The target is the TenpIN family toxin of a type III toxin-antitoxin system from Actinobacillus, or possibly one domain of it: MLVKILGCDFAIPLHSNIKKGFILGINQETGIKHGLDYLKAICITDKTKYIGDRYYLKERQEFNKINNAQKHIIQEFEKFVKKYIKAVQEQNENILRTNYRNTTLVYYHHLLGITTK
The binder is a 69-residue minibinder, and it starts as: MSREEIARQFQEALEEGFENNGDDDEVVVNIPRRLFRAFFGDDEEEDDEIKFFLFSSNGIFQFRFRLVN

Here is the predicted structure of the unmutated complex.
Amino acid sequence: MLVKILGCDFAIPLHSNIKKGFILGINQETGIKHGLDYLKAICITDKTKYIGDRYYLKERQEFNKINNAQKHIIQEFEKFVKKYIKAVQEQNENILRTNYRNTTLVYYHHLLGITTK
Amino acid sequence: MSREEIARQFQEALEEGFENNGDDDEVVVNIPRRLFRAFFGDDEEEDDEIKFFLFSSNGIFQFRFRLVN
């Protein structure tokens, strides 16, 4: 819906010490979370012929969690982006500086329908 | 480099990287380390390779960045 306005799909990186995203694991001693980092998503144009099941997830337990949670991740990420759009439109600098610090979403305002100066 | 120029160069590197892969089991996109830092921010500590999961209507496609000088 919003995140596919121009046929753009988002790729989300696997990252350690994430602040916002789909958590795959937590170090019990430190509380450090690792998983899919929604703050660092990038837009992939849907013109490549490589999109599909050719690189399907195999064997690894953390990849099974991602594959099994596909609908949840998509819904959660779309909600994350919708809140970003609202925060930008309302000029809510507290939310932008805290919840969206250093996000790559700043590069995609035109795809998200945000008017920028 | 401006934000607009960073985004343009980053998009070009992505498209070139995907186009340069053949029938290999795995897609690897080579990204200049300077461009990666400009796009994702200087405060990111990174390995030389970063795994991505692309969520599409056909399923989940994975690929990697390889950071090069």

Every structure and every binding outcome here is computed, read from a model's predicted complexes and not from an experiment. In such systems, an RNA antitoxin holds the toxin protein in check.

The site on the target mixes greasy and charged surface. A strand from F10 to S16 offers an edge for pairing, with L36, I66 and I73 close by. I42 and I44 form another nonpolar patch, Y50, Y55 and Y107 add aromatic rings, and K40, K47 and K58 bring positive charge. In the starting model, the binder's second strand (K51 to F55) pairs with the target strand, its first helix runs past Y107, I42, I44 and Y50, and its third strand lies near Y55 and I66. Each mutant below is built on the running best, which at first is the starting design.

Q: The first mutant carries the mutations F61I and Q62P, both in the binder's third strand. F61 rests against the target's Y55, while Q62 only grazes the target's F63. Could you please describe how this variant is predicted to fare against the target compared with the running best?

A: It is predicted to fare about equally, so the running best stays. I61 still sits against Y55 and P62 still grazes F63, though the binder's F18 loses Y50. Isoleucine is also nonpolar, which probably lets it stand in for phenylalanine here.

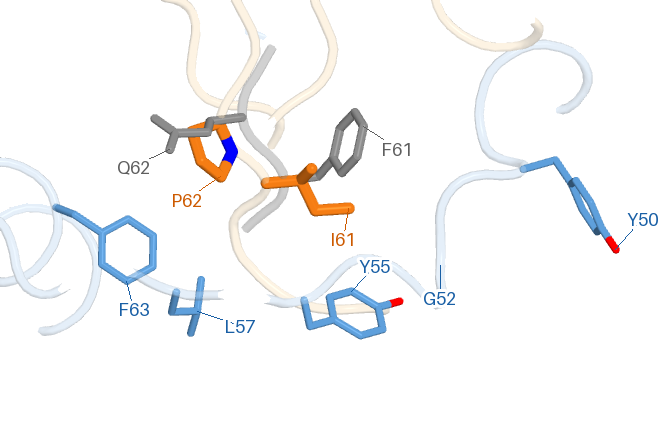
Close-up of F61I and Q62P, with the old side chains gray, the new ones orange and target residues including Y50, Y55 and F63 blue. Only one of the repeated predictions is pictured each time, with dashes for its possible hydrogen bonds; a bond that most other predictions lack is treated as absent in the text.

Q: The next mutant has F18M and E19R, neighbors in helix 1. F18 packs against the target's I44 and Y50, and E19 lies only lightly on Y50. How does this pair look for predicted binding?

A: Unremarkable, with predicted binding unchanged; the running best stays. M18 keeps Y50 but gives up I44, and R19 has no lasting contact. Methionine is nonpolar too, which may be why the exchange is tolerated.

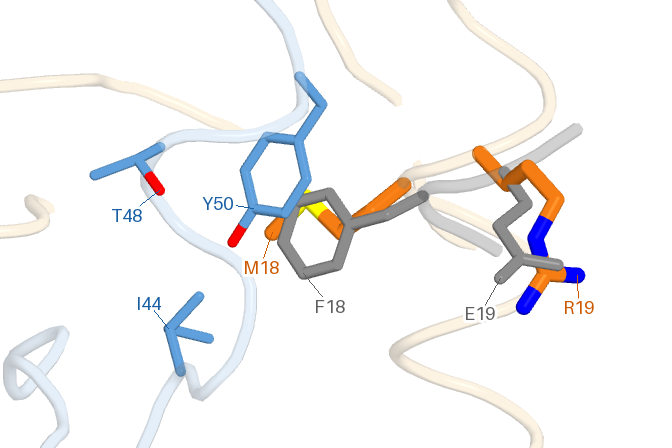
Close-up of F18M and E19R beside the target's I44, T48 and Y50.

Q: Now come F55H in strand 2 and F61E in strand 3. F55 pairs through its backbone with the target's F10 and packs among I12, L36, I66, I73 and I74; F61 rests on Y55. Does this double mutation hurt the binder's predicted binding?

A: Yes, the model expects weaker binding, and the mutant is dropped. The whole binder shifts. H55 now lies against R54, E61 has no steady partner, and the binder's F53 loses its backbone pairing with I12. Polar or charged groups probably suit these nonpolar surroundings poorly, but the pair doesn't show which mutation matters more.

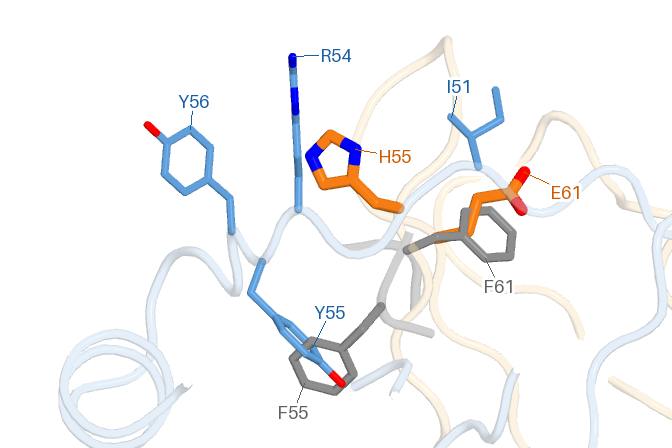
Close-up of F55H and F61E, the old binder laid onto the new pose, with the target's I51, R54, Y55 and Y56.

Q: This mutant joins V27A, in a loop, to F53L, in strand 2. V27 touches the target's Y55. F53 pairs by backbone with I12 and packs on L14, L36, F63 and I66. Could you please describe how it is predicted to fare compared with the running best?

A: About equally, by prediction, so nothing is carried forward. A27 touches nothing steadily, while L53 keeps the I12 pairing and all its packing except F63. Leucine is still greasy, which likely preserves most of what this position offers.

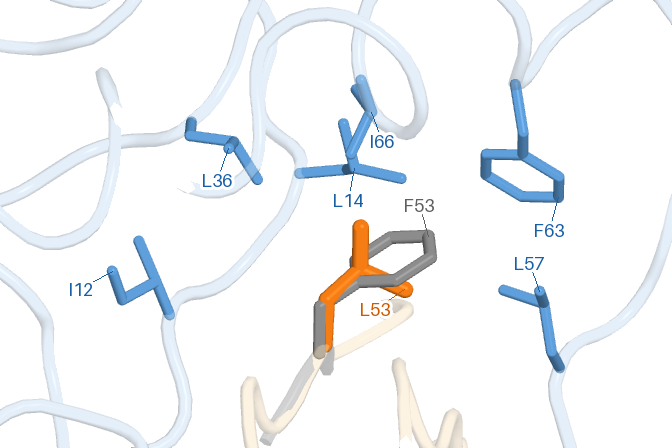
Close-up of F53L among the target's I12, L14, L36, L57, F63 and I66.

Q: The next mutations are A7N in helix 1 and N58R in a loop. A7 packs on the target's Y107, and N58 just brushes G52. How does this mutant look for predicted binding?

A: Promising: predicted binding improves, and both mutations join the running best. N7 stays on Y107, and R58 lies lightly near I51 and Y56. Elsewhere, F55 gains F10 and S56 gains D9, but G22 loses its backbone hydrogen bond to R54. These contacts don't clearly explain the gain, nor do they divide it between the two mutations.

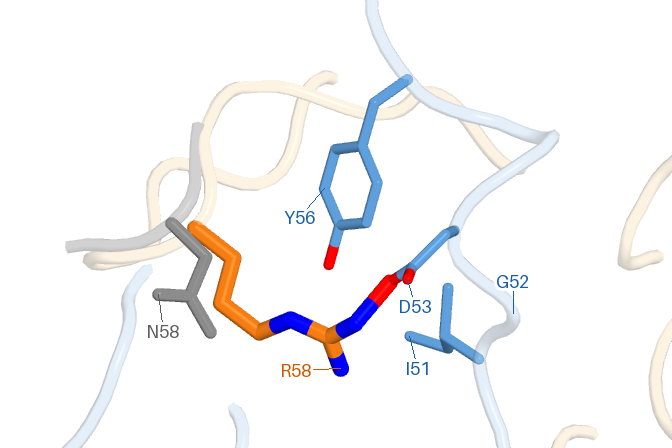
Close-up of N58R near the target's I51, G52, D53 and Y56.

Q: With N7 and R58 in place, the following mutant adds E19P at the end of helix 1 and D23N in the loop after it. E19 has no steady contact, and the backbone of D23 hydrogen-bonds to the target's R54. Does this hurt the binder's predicted binding?

A: No, predicted binding is essentially unchanged, and the running best stays. P19 and N23 both lie lightly against Y50, and the bond to R54 is gone. The binder's K51 gains a salt bridge with the target's E59, which might offset that loss.

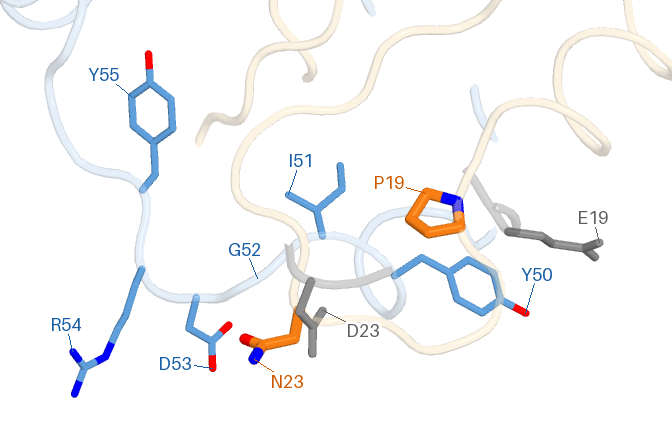
Close-up of E19P and D23N, with target residues including Y50, D53, R54 and Y55.

Q: Here Q11E in helix 1 meets D43E in the loop after helix 2. Q11 only skims the target's C43, T45 and Y108, whereas D43 forms a salt bridge with K40 and a hydrogen bond to N102. Could you please describe how this variant is predicted to fare compared with the running best?

A: It is predicted to fare better, and both mutations are carried forward. E11 forms a salt bridge with the target's K47, E43 keeps N102 but lets K40 go, and E15 gains a hydrogen bond to Y50. The new negative charge facing K47 is a plausible contributor, though the mutations aren't tested apart.

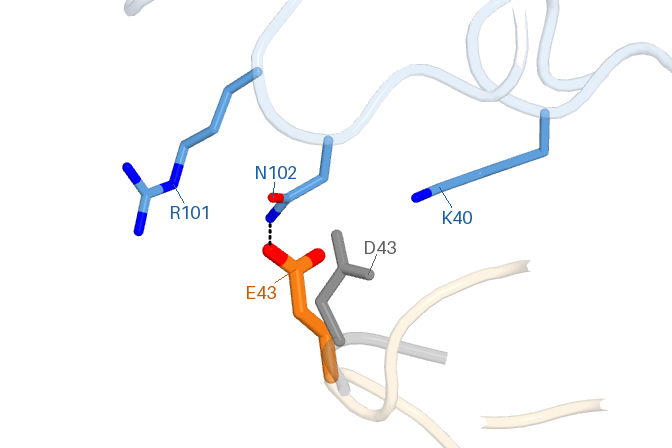
Close-up of D43E with the target's K40, R101 and N102.

Q: On the updated running best, I6M in helix 1 is paired with F55L in strand 2. I6 packs on the target's Y107; F55 pairs by backbone with F10 and packs on F10, I12, L36, I66 and I73. How does this mutant look for predicted binding?

A: Poor; predicted binding deteriorates, and the mutant is set aside. M6 stays on Y107, but L55 loses the F10 pairing and keeps only I73 of its old packing, adding Q70 and I74. Losing the aromatic ring at 55 may be the cost, since leucine is itself nonpolar.

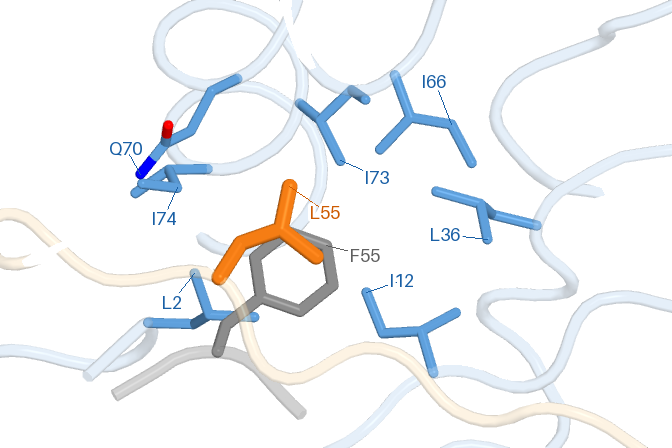
Close-up of F55L, with target residues including I12, L36, I66 and I73.

Q: This mutant has E19R in helix 1 and D24L in the following loop. E19 packs on the target's Y50, and D24 lies lightly by R54 and Y55. Does it hurt the binder's predicted binding?

A: No, binding is predicted to stay essentially the same, and the running best is kept. R19 still packs on Y50 and L24 still lies lightly by R54 and Y55. Little seems to depend on charge at either position.

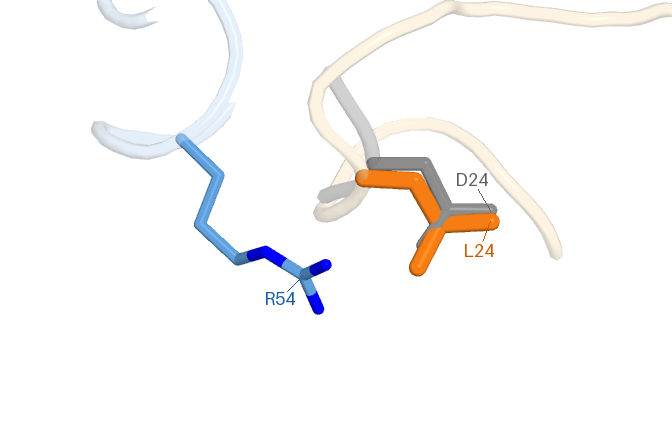
Close-up of D24L beside the target's R54.

Q: Next are E15F in helix 1 and E26K in a loop. E15 makes a salt bridge with the target's K47 and a hydrogen bond to Y50, and E26 makes a salt bridge with K58. Could you please describe how this variant is predicted to fare compared with the running best?

A: It is predicted to fare worse and goes no further. F15 keeps only its packing on Y50, and K26 has no steady contact. Both mutations remove a negative charge facing a lysine, a likely reason for the drop, with the shares unresolved.

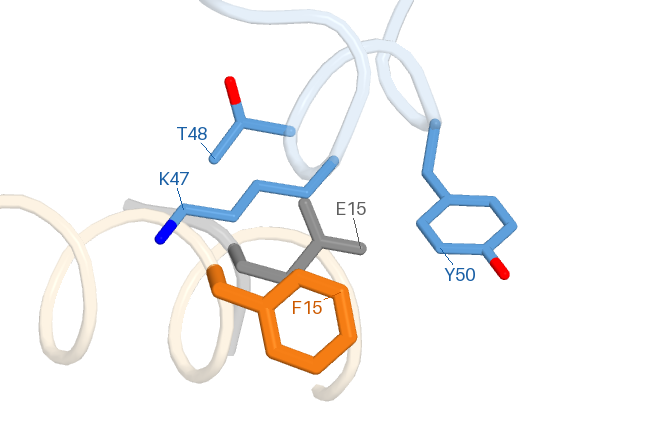
Close-up of E15F with the target's K47, T48 and Y50.

Q: The mutations now are F10Y in helix 1 and E43D in the loop after helix 2. F10 packs on the target's I42, and E43 hydrogen-bonds to N102. How does this mutant look for predicted binding?

A: Poor; the model predicts weaker binding, and the running best stands. Y10 remains on I42, while D43 trades N102 for a salt bridge with K40. The binder's L14 also loses I42, and E26 loses its salt bridge with K58. Tyrosine's added polarity beside I42 may be unwelcome, but E43D could contribute as well.

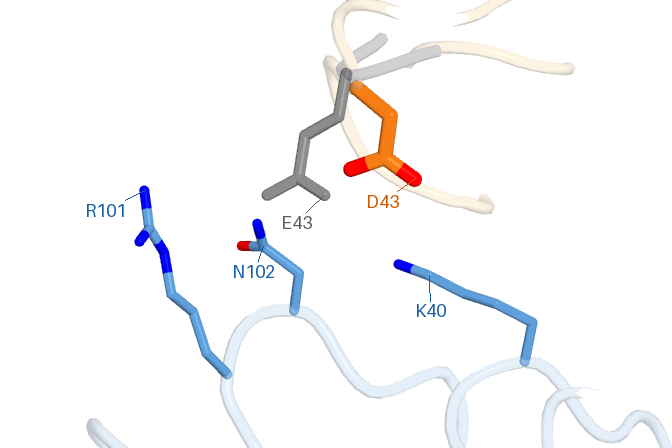
Close-up of E43D with the target's K40, R101 and N102.

Q: Two aromatic residues enter helix 1 through R3F and E19W. R3 packs on the target's V106 and Y107, and E19 on Y50. Does this hurt the binder's predicted binding?

A: Yes, binding is predicted to weaken, and the mutant is dropped. Both new side chains keep the old partners, so the direct contacts don't explain the result. Elsewhere, E15 loses its salt bridge with K47, which may be part of the cost.

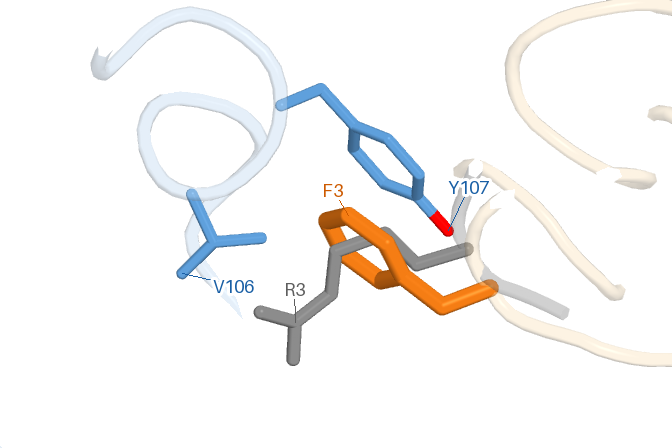
Close-up of R3F against the target's V106 and Y107.

Q: In strand 2, I50A and K51Y are made together. I50 lightly touches the target's P13, L14 and H15; K51 pairs by backbone with L14, packs on it, and forms a salt bridge with E62. Could you please describe how this variant is predicted to fare compared with the running best?

A: About equally, by prediction, so the running best is kept. A50 has no steady contact, and Y51 retains only the backbone pairing with L14. That surviving pairing may be what matters most here.

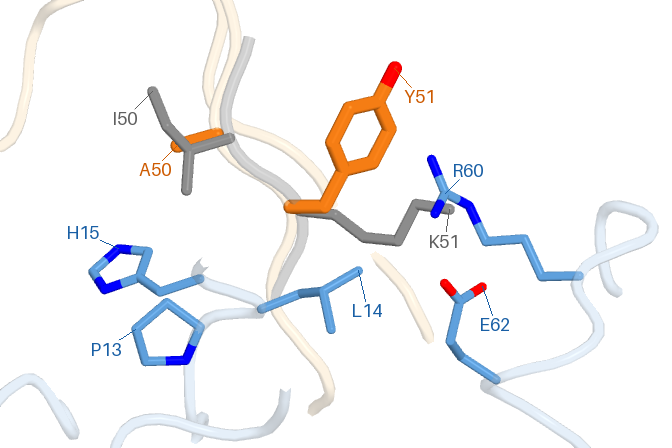
Close-up of I50A and K51Y with the target's P13, L14, H15, R60 and E62.

Q: F52Q in strand 2 is combined with F61Y in strand 3. F52 packs on the target's A11, I12, P13 and I42, and F61 on T48, I51 and Y55. How does this mutant look for predicted binding?

A: Very poor; predicted binding deteriorates sharply, and the mutant is discarded. Q52 leaves that nonpolar patch for a hydrogen bond to H15, and Y61 now packs on I44 and I51. Burying a polar side chain where a greasy ring sat is a likely cause, though F61Y may share it.

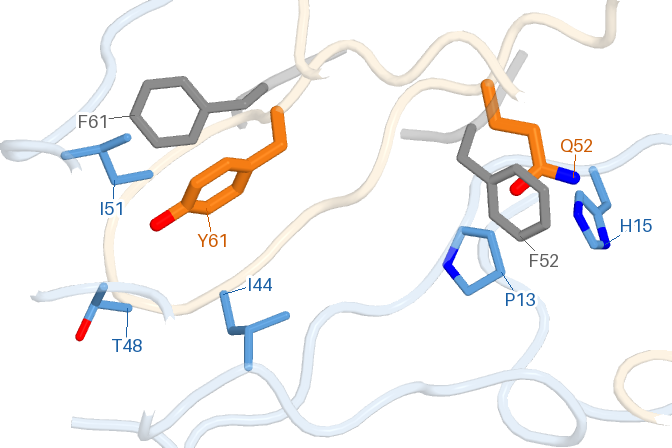
Close-up of F52Q and F61Y, the old binder laid onto the new pose, with the target's P13, H15, I44, T48 and I51.

Q: Here E15A in helix 1 joins F40I in helix 2. E15 has its salt bridge with the target's K47 and hydrogen bond to Y50. F40 packs on K40, I42 and T104, and its backbone hydrogen-bonds to K40. Does this hurt the binder's predicted binding?

A: Yes, weaker binding is predicted, and the running best stays. A15 barely reaches K47, while I40 keeps its backbone bond and packing at K40 but loses I42 and T104. The lost charge at 15 and the lost ring at 40 are both plausible causes.

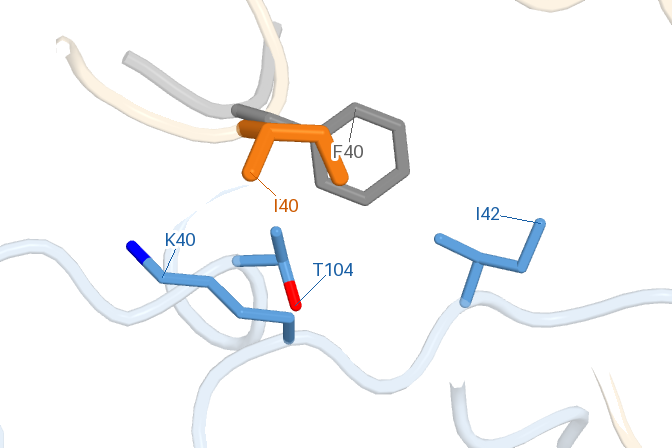
Close-up of F40I with the target's K40, I42 and T104.

Q: E15D in helix 1 comes with E43S in the loop after helix 2. E15 bridges to the target's K47 and hydrogen-bonds to Y50; E43 hydrogen-bonds to N102. Could you please describe how this variant is predicted to fare compared with the running best?

A: It is predicted to fare about equally, so it doesn't replace the running best. D15 keeps the salt bridge with K47 but loses Y50, and S43 has no steady contact. Keeping the negative charge at 15 probably matters more than the exact side chain.

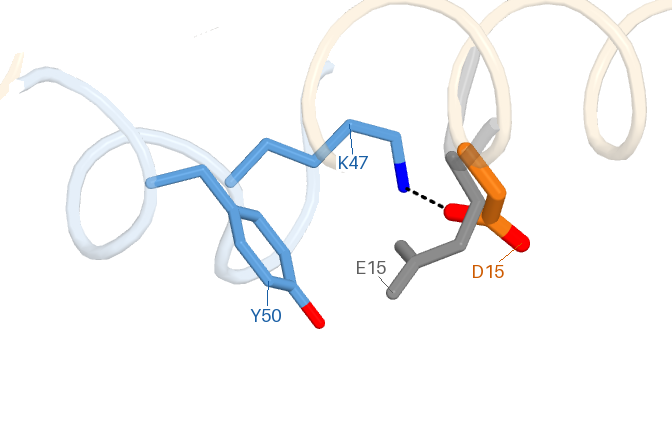
Close-up of E15D with the target's K47 and Y50.

The overall best is therefore the mutant that added Q11E and D43E to A7N and N58R, and it is predicted to bind better than the starting design: MSREEINRQFEEALEEGFENNGDDDEVVVNIPRRLFRAFFGDEEEEDDEIKFFLFSSRGIFQFRFRLVN

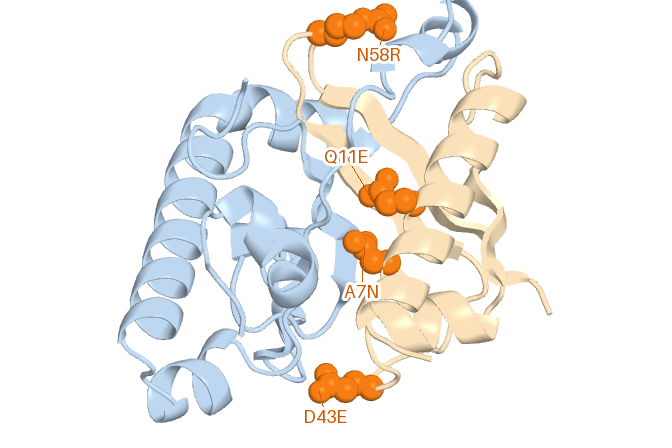
The whole final complex, target pale blue and binder pale orange, with the side chains that differ from the start as orange spheres.

Q: What does this target want from a binder?

A: The predictions favor a greasy second strand paired with the target's F10 to L14 edge. Position 55 appears to want phenylalanine, since both the histidine and leucine mutants fared worse, and 52 should stay nonpolar. Position 53 accepts leucine. On helix 1, an acid at 15 suits K47: aspartate held up, while alanine and phenylalanine appeared only in weaker mutants. An acid at 11 may help in the same way. Phenylalanine at 10 and 40 looks worth keeping, though each was tested only alongside another mutation. Position 61 tolerates isoleucine, but glutamate and tyrosine there came with losses. Positions 19, 23, 24 and 27 look more forgiving, although tryptophan at 19 appeared in a weaker mutant. Position 43 stays unsettled, because serine was tolerated while aspartate came with a loss. Above all, the predictions advise against placing polar groups in the nonpolar patches or removing the negative charge that faces K47.